An arginine with glutamates for neighbours marks this site on an MI domain-containing protein from flowering plants (Mesangiospermae). Beside that charged cluster, a proline-glycine loop leads into a helix bearing hydrophobic side chains.

The target sequence, which may be a single domain of the protein: MVSLWVTDSFERKDVDRESLAKLLVSLSKPQDSLLTQGQLIQGFESVLFSLEDTVTDAPRAAEFLGGIFAKVILADAISLKEIGRLIQHGGEEPGRLLVIGLASEVLGSTLDNIKTQKGDTVFNEIRLSFNLQLEDFQPPHPIKSRKLDAFL

The starting design, a 93-residue minibinder: SKKKEKKLKKIAKKMLKVFEKEFKKTEKKIKKGKDSKKLNKLLKDLAYGIWVVKNGLSAAVIAKATDRIQKRLGKGNPKLKELEKELKKVMNQ

Modelled complex:
């Protein structure tokens, strides 16, 4: 359900994706509990599982997913640490998203969106909570991705 | 068993050499201006195959990565076909 909404949004306009992100945040608020954190995580896991195939038809899917992740992080629905873990373990096969560069694209877009929307002070506070090494999200040498360069 | 794992590692090292040769061939084609979606996808599949062997992932993961490479190559690499058959045979012992 969440995964279908997110995947469908990759073919829509920026305002539609922003509206979806706001909806996901609203439904996951503790007092409403219409969407548990577990359900949100499962949806994002499913999106990440299929991401390589999705990018074939929607080339900007990784960038757009990073935007949705940023909104969810800024609303405290899921931490940057947890989003990093989801990206790290994503894909249909172990290490697939890392090696082909999609892990760095998603994480880099997430960090770009946080910094752009909230500025350096908020960004640095959120980055301190990130307990994973950014270097671990860079693809091995044969594949290059520049998305994380600005943050290393 | 230790004998089974030793055989699988030996086959995987031979497969690694083939992956690296095919990777270099694909890189050269891209540098010569034959860049295409198909060649870029092949380069990613080969990079993954190299990574899974170097990082000691299971024979099942290596076999699946090899299947993807062979499909992308079309007719496939005949050495890799032989090595994958041998790998799968040892896996099922």
């Amino acid at each position: 359900m969440v995964s279908l909404w997110v995947t469908d949004s990759f073919e829509r306009k920026d305002v539609d994706r922003e509206s979806l992100a706001k909806l996901l945040v609203s439904l996951s608020k503790p007092q409403d509990s219409l969407l548990t954190q577990g359900q949100l995580i499962q949806g994002f896991e499913s999106v990440l599982f299929s991401l390589e195939d999705t990018v074939t038809d929607a080339p900007r899917a990784a960038e757009f997913l990073g935007g949705i992740f940023a909104k969810v992080i800024l609303a405290d629905a899921i931490s940057l640490k947890e989003i990093g873990r989801l990206i790290q373990h994503g894909g249909e096969e172990p290490g697939r998203l890392l090696v082909i560069g999609l892990a760095s694209e998603v994480l880099g877009s997430t960090l770009d969106n946080i910094k752009t929307q909230k500025g350096d002070t908020v960004f640095n506070e959120i980055r301190l909570s990130f307990n994973l090494q950014l270097e671990d999200f860079q693809p091995p040498h044969p594949i290059k991705s520049r998305k994380l360069d600005a943050f290393l | 068993s230790k004998k089974k794992e030793k055989k699988l590692k030996k086959i995987a090292k031979k497969m690694l050499k083939v992956f690296e040769k095919e990777f270099k061939k694909t890189e050269k084609k891209i540098k010569k201006g034959k860049d295409s979606k198909k060649l870029n996808k092949l380069l990613k599949d080969l990079a993954y195959g190299i990574w899974v062997v170097k990082n000691g992932l299971s024979a099942a993961v290596i076999a699946k990565a090899t299947d993807r490479i062979q499909k992308r190559l079309g007719k496939g690499n005949p050495k890799l076909k032989e090595l994958e058959k041998e790998l799968k045979k040892v896996m099922n012992q």

All structures and binding effects here are computed rather than measured, so they may be mistaken.

In the starting model, the binder's second helix lays Y48 along target residues E93 to R96 and V99, with W51 beside it. From the same helix, D45 pairs with the target's R96 and K44 rests on its I100. The binder's third helix brings K64 to target E93, and R68 to both E52 and E93.

Trial 1 replaces D with L at position 45 of the binder, and the prediction flags a possible large loss of affinity. The aspartate forms a salt bridge with target R96, although it also lies near the like charge of target E52. Leucine is similar in size but has no charge to offer the arginine. The variant cannot be placed reliably on the target, so blaming the missing bridge is an inference. The starting sequence remains the working design.

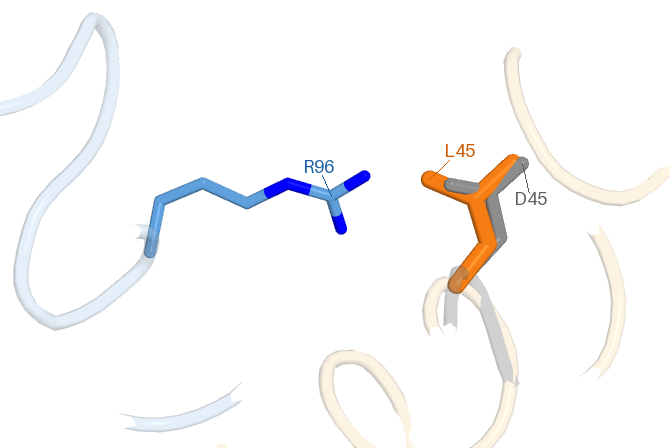
D to L at position 45, overlaid on the earlier pose, with the old side chain gray, the new one orange and target R96 blue. Only one of the repeated predictions is pictured each time, with dashes for its possible hydrogen bonds; some don't hold up in repeat predictions, and the text doesn't count them.

In trial 2, the binder with W to Y at position 51 is predicted to bind less avidly than the working design. The tryptophan covers target G95, V99 and P140. Tyrosine is also aromatic, but its smaller ring may span that nonpolar surface less well; the model gives no dependable pose in which to check. W51 stays.

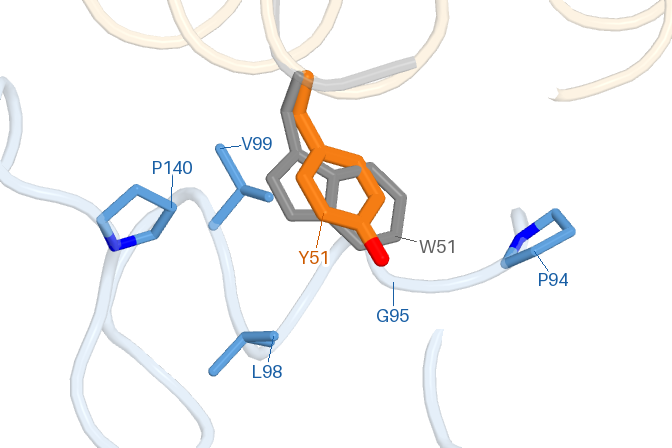
W to Y at position 51, overlaid on the earlier pose among target P94, G95, L98, V99 and P140.

Under trial 3's replacement, L to H at position 43, predicted affinity goes up. The leucine, in the second helix, has no lasting contact with the target, and the histidine only grazes target I143. A more polar residue may suit this edge of the interface, but so light a touch does not explain the gain. H43 enters the working design.

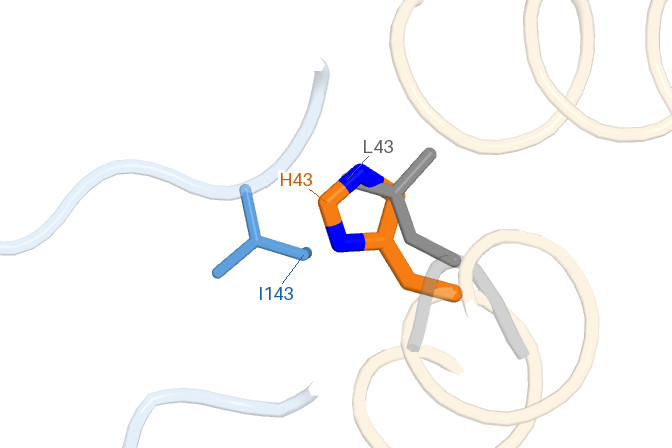
L to H at position 43, with target I143.

Trial 4, R to K at position 68, leaves an about equally good binder in the prediction. The arginine forms salt bridges from the third helix to target E52 and E93, while lying near the positive R96. Lysine loses those bridges and keeps the unfavorable neighbour, and binder K41 now settles against target T56. Positive charge near the glutamates may matter more than the exact pairing. The working design keeps R68.

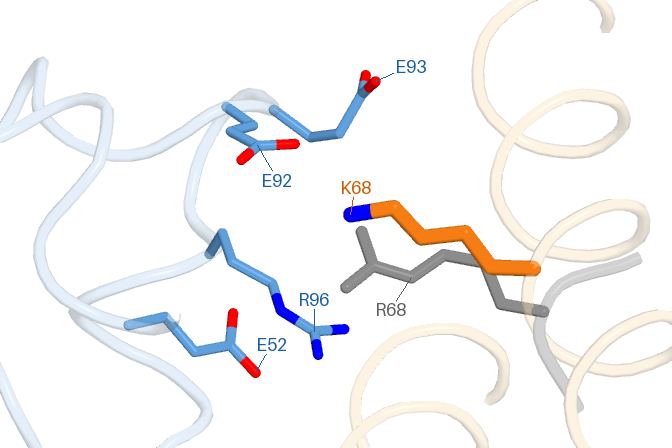
R to K at position 68, with target E52, E92, E93 and R96.

Trial 5 makes the replacement R to E at position 68, which I'd call a heavy loser for predicted binding. It puts an acid where the arginine pairs with target E52 and E93. No trustworthy pose emerges, but repulsion from those glutamates plausibly outweighs any attraction to target R96. The replacement is dropped.

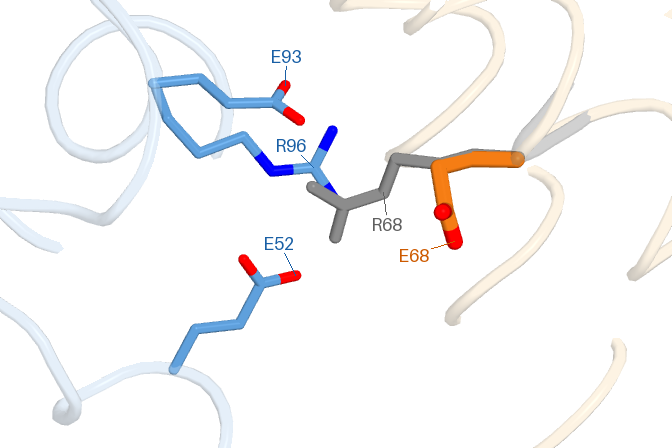
R to E at position 68, overlaid on the earlier pose beside target E52, E93 and R96.

In trial 6, the change of R to A at position 68 sharply decreases the binder's computed affinity. Alanine cannot bridge to target E52 or E93, and the binder's placement becomes uncertain. Because alanine adds no repulsion, this suggests that simply removing the long, positive side chain is costly, which fits lysine being tolerated. R68 is retained.

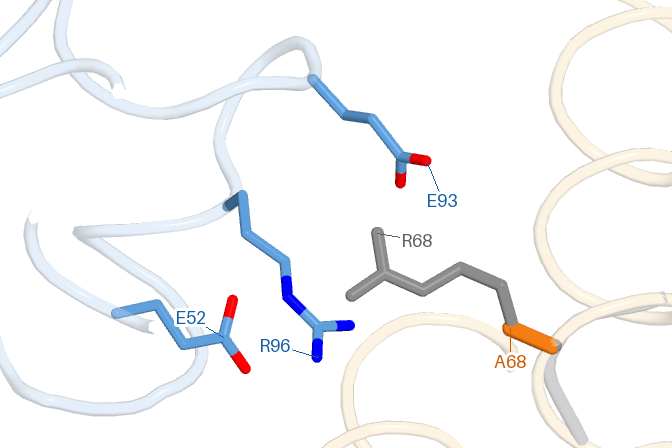
R to A at position 68, overlaid on the earlier pose beside target E52, E93 and R96.

Trial 7, K to Q at position 44, is flagged as a possible no-op for predicted affinity. Both side chains lie against target I100, and both have a hydrocarbon stem with a polar tip. Elsewhere, binder K41 gives up a hydrogen bond to target T56 and takes over from binder R68 in pairing with target E52, while binder Y48 gains contact with target G95. The charge at position 44 seems dispensable, but with nothing gained, K44 stays.

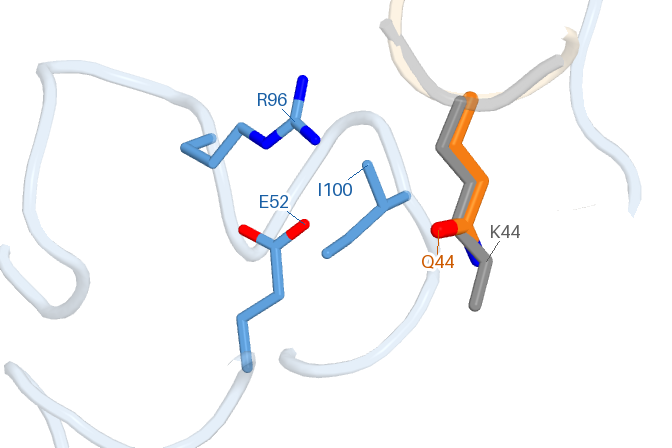
K to Q at position 44, with target E52, R96 and I100.

In trial 8, the binder with K to I at position 44 is expected to bind less avidly than the working design. Isoleucine still touches target I100, and binder W51 even spreads onto target P94 and L98. However, the hydrogen bond from binder K41 to T56 and the salt bridge from binder R68 to E52 both disappear. Although I100 is hydrophobic, its surroundings are charged and may suit a branched, wholly nonpolar partner poorly. The working design is unchanged.

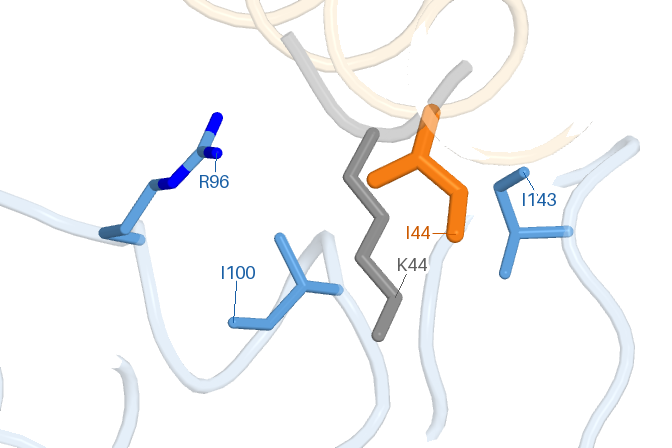
K to I at position 44, with target R96, I100 and I143.

Under K to A at position 44, in trial 9, modelled affinity goes down. Even alanine reaches target I100, but binder K64 loses its salt bridge to target E93. Taken with the isoleucine result, this suggests that touching I100 is not enough and that a polar tip contributes. Alanine is not carried forward.

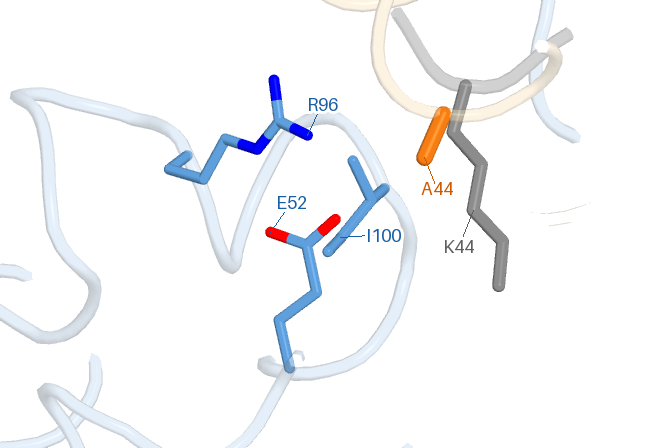
K to A at position 44, with target E52, R96 and I100.

Trial 10, K to R at position 64, yields a stronger predicted binder. Like the lysine, this third-helix arginine lies against target E93 and forms a salt bridge with it, while binder R68 lets go of that glutamate. The contacts alone do not account for the improvement, though arginine's broad, flat guanidinium group may fit the carboxylate better. R64 joins H43 in the working design.

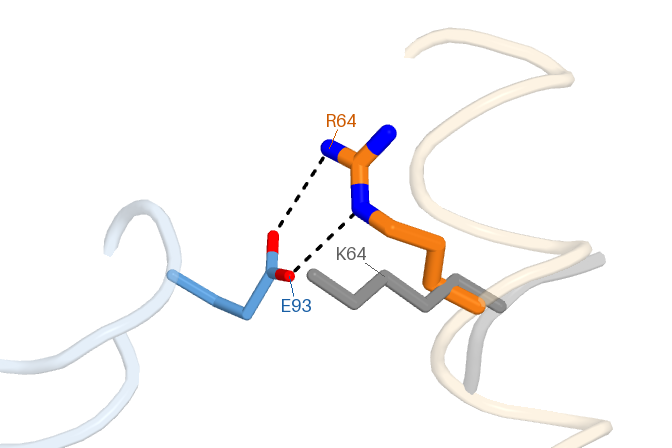
K to R at position 64, with target E93.

Trial 11 brings K to Y at position 41, and on the prediction I'd call it a loser by a wide margin. The lysine, in the second helix, only brushes target T56, yet with tyrosine the model finds no convincing way to dock the binder. That faint contact cannot explain so large an effect. The ring may be too bulky, or the lost charge may matter near target E52. K41 remains.

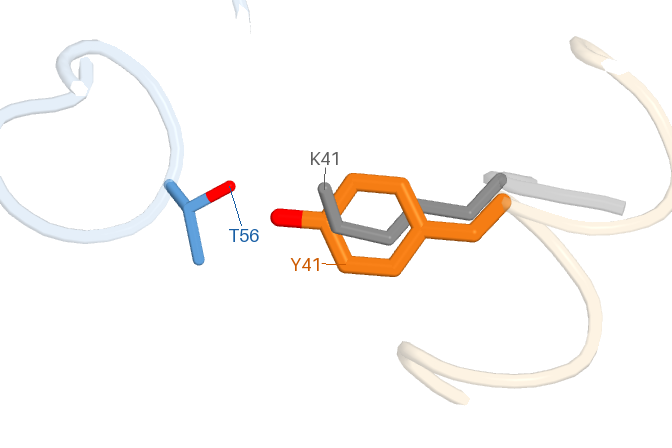
K to Y at position 41, overlaid on the earlier pose beside target T56.

In trial 12, the change of R to N at position 64 greatly decreases the binder's predicted affinity. Where arginine rests on target E93 and pairs with its charge, the short, neutral asparagine hardly reaches it. Length and positive charge, which lysine also supplies, appear to be what this position needs, though the trial does not separate them. The working design keeps R64.

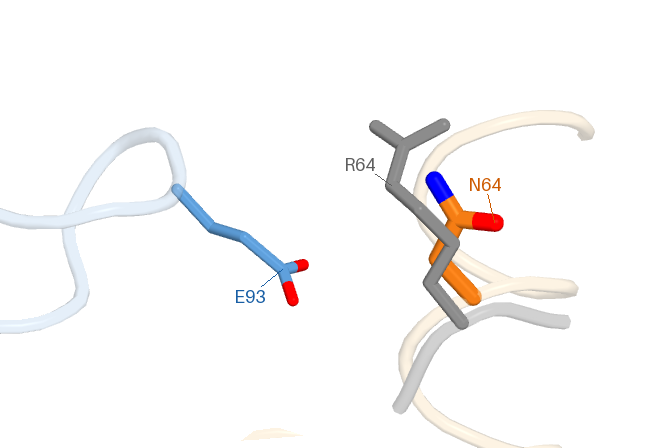
R to N at position 64, with target E93.

Trial 13, Y to S at position 48, raises a flag for a possible large loss in computed affinity. The tyrosine lies across target E93, P94, G95, R96 and V99, and hydrogen-bonds to the backbone of P94. Glycine's lack of a side chain lets a flat ring come close to such a loop. Serine keeps a hydroxyl but has neither the ring nor the reach, which probably explains why no reliable pose is found. Y48 stays.

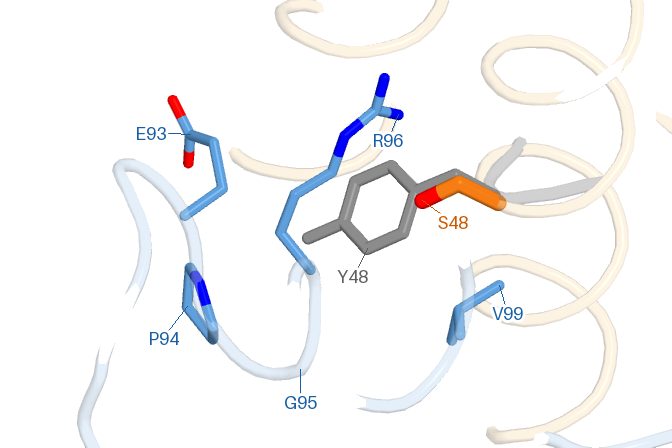
Y to S at position 48, overlaid on the earlier pose against target E93, P94, G95, R96 and V99.

In trial 14, the binder with K to N at position 44 should, by the model, bind more avidly than the working design. Asparagine keeps the contact with target I100 and adds a hydrogen bond to target K144. Binder H43 also comes to rest on K144 and binder W51 on P94, while binder R64 and R68 ease away from E93 and R96, respectively. A neutral amide can accept a hydrogen bond from a lysine, and since glutamine brings no gain in its earlier trial, the shorter length may matter too. N44 is carried forward with H43 and R64.

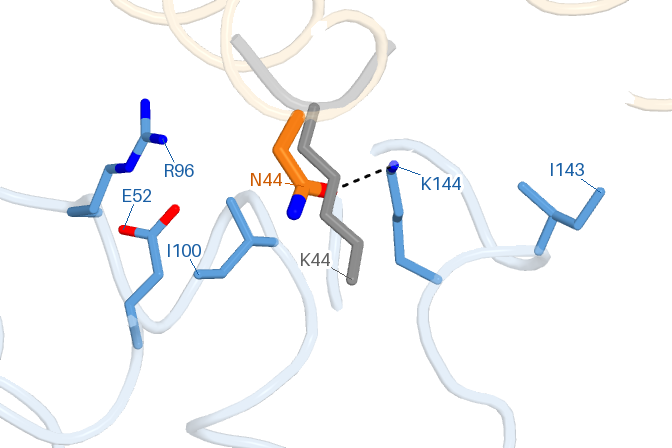
K to N at position 44, with target E52, R96, I100, I143 and K144.

Under D to L at position 45, repeated in trial 15 on the updated working design, predicted affinity falls steeply. The replacement again removes the partner of target R96, and again the binder has no settled position. The replacements adopted since the first attempt apparently do not make up for that loss, and D45 is kept.

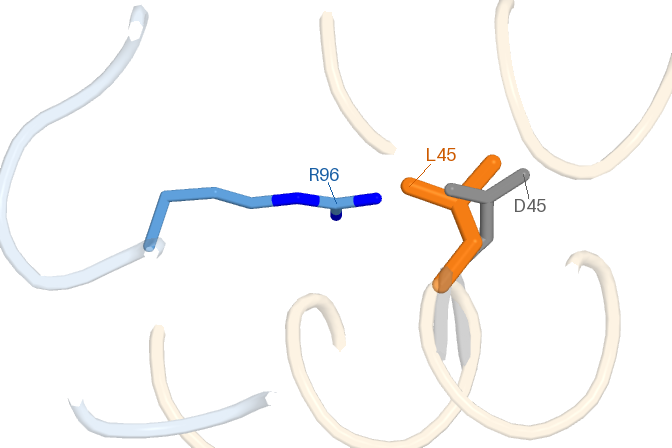
D to L at position 45, overlaid on the working design's pose beside target R96.

Trial 16, D to R at position 45, leaves a weaker binder in the prediction. The new arginine lies against target R96, putting like charges together where there was a salt bridge. It does pair with target E93, as binder R68 now does again. That compensation may be why reversing the charge costs less here than removing it with leucine. The working design retains D45.

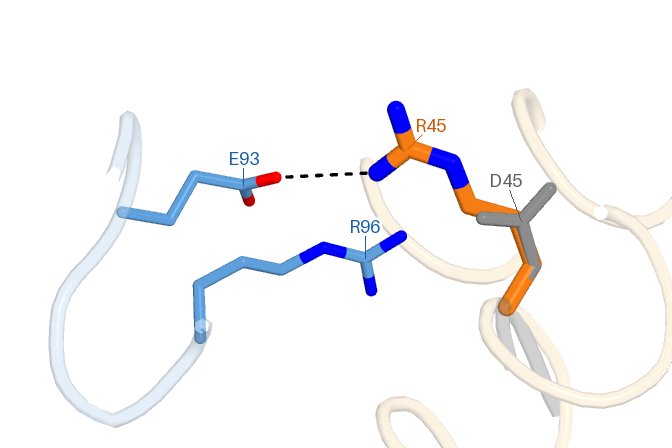
D to R at position 45, with target E93 and R96.

Trial 17 is W to L at position 51, which I'd call a loser for modelled binding. Tryptophan now covers target P94, G95, L98 and V99, whereas leucine reaches only G95 and V99. Binder Y48 shifts its hydrogen bond from the P94 backbone to E93, and binder R64 loses its salt bridge to E93. New contacts, from binder N44 to target E52 and from binder I50 to target H141, seem not to compensate. As with tyrosine, a smaller side chain probably underfills the patch, and W51 stays.

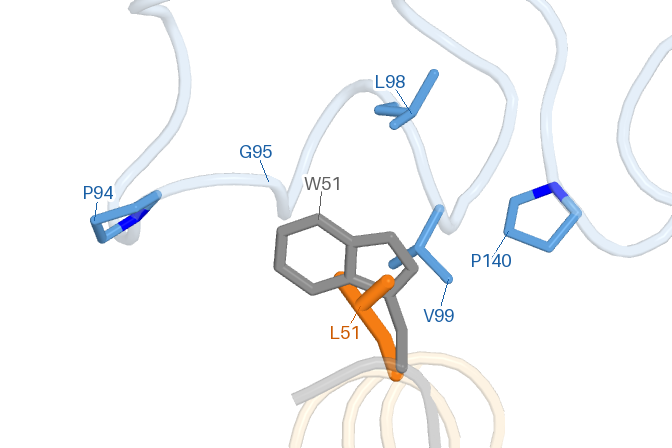
W to L at position 51, with target P94, G95, L98, V99 and P140.

In trial 18, the change of D to Y at position 45 strongly decreases the binder's expected affinity. Tyrosine rests against target R96 but cannot form the aspartate's salt bridge, and a restored pairing of binder R68 with target E93 does not rescue it. Contact with R96 seems a poor substitute for matching its charge. The replacement is set aside.

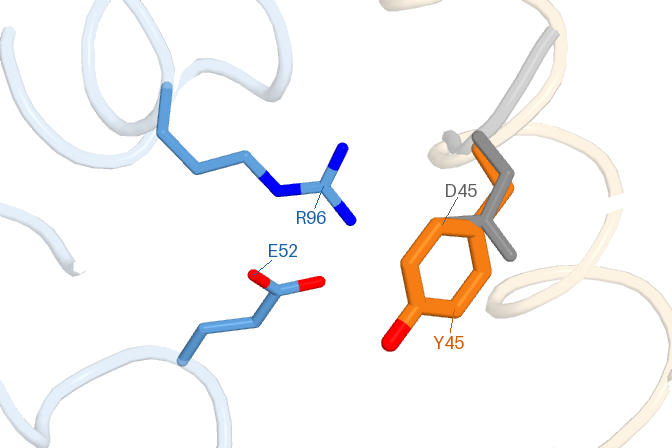
D to Y at position 45, with target E52 and R96.

The best design overall is the one from trial 14, carrying L to H at position 43, K to N at position 44 and K to R at position 64. It is predicted to bind far better than the starting design, and its interface is modelled with confidence.

Its sequence: SKKKEKKLKKIAKKMLKVFEKEFKKTEKKIKKGKDSKKLNKLHNDLAYGIWVVKNGLSAAVIARATDRIQKRLGKGNPKLKELEKELKKVMNQ

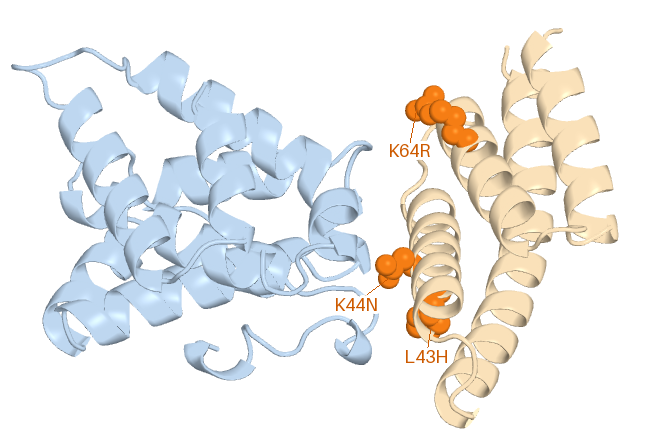
The whole final complex, with the target pale blue, the binder pale orange and the side chains that differ from the start as orange spheres.

The predictions favor a binder that covers the target's proline-glycine loop and adjoining helix with large aromatic rings. Tyrosine at binder position 48 combines broad contact with a hydrogen bond to the P94 backbone, and tryptophan at 51 spans P94, G95, L98 and V99. Every smaller side chain tried at these positions lowers predicted binding.

Around those rings, the predictions favor matched charges. Binder position 45 wants aspartate facing target R96, despite the nearby E52, and does worse with leucine, tyrosine or arginine. Positions 64 and 68 want long, positive side chains facing target E93 and E52, with arginine preferred at 64 and either arginine or lysine serving at 68. Avoid short, neutral residues at both, and an acid at 68.

Toward target I100 and K144, the predictions favor polar residues: histidine at binder position 43 and asparagine at 44, both hydrogen-bonded to K144 in the final model. Avoid isoleucine or alanine at 44, and keep lysine rather than tyrosine at 41, where even a lightly engaged residue is predicted to be costly to replace.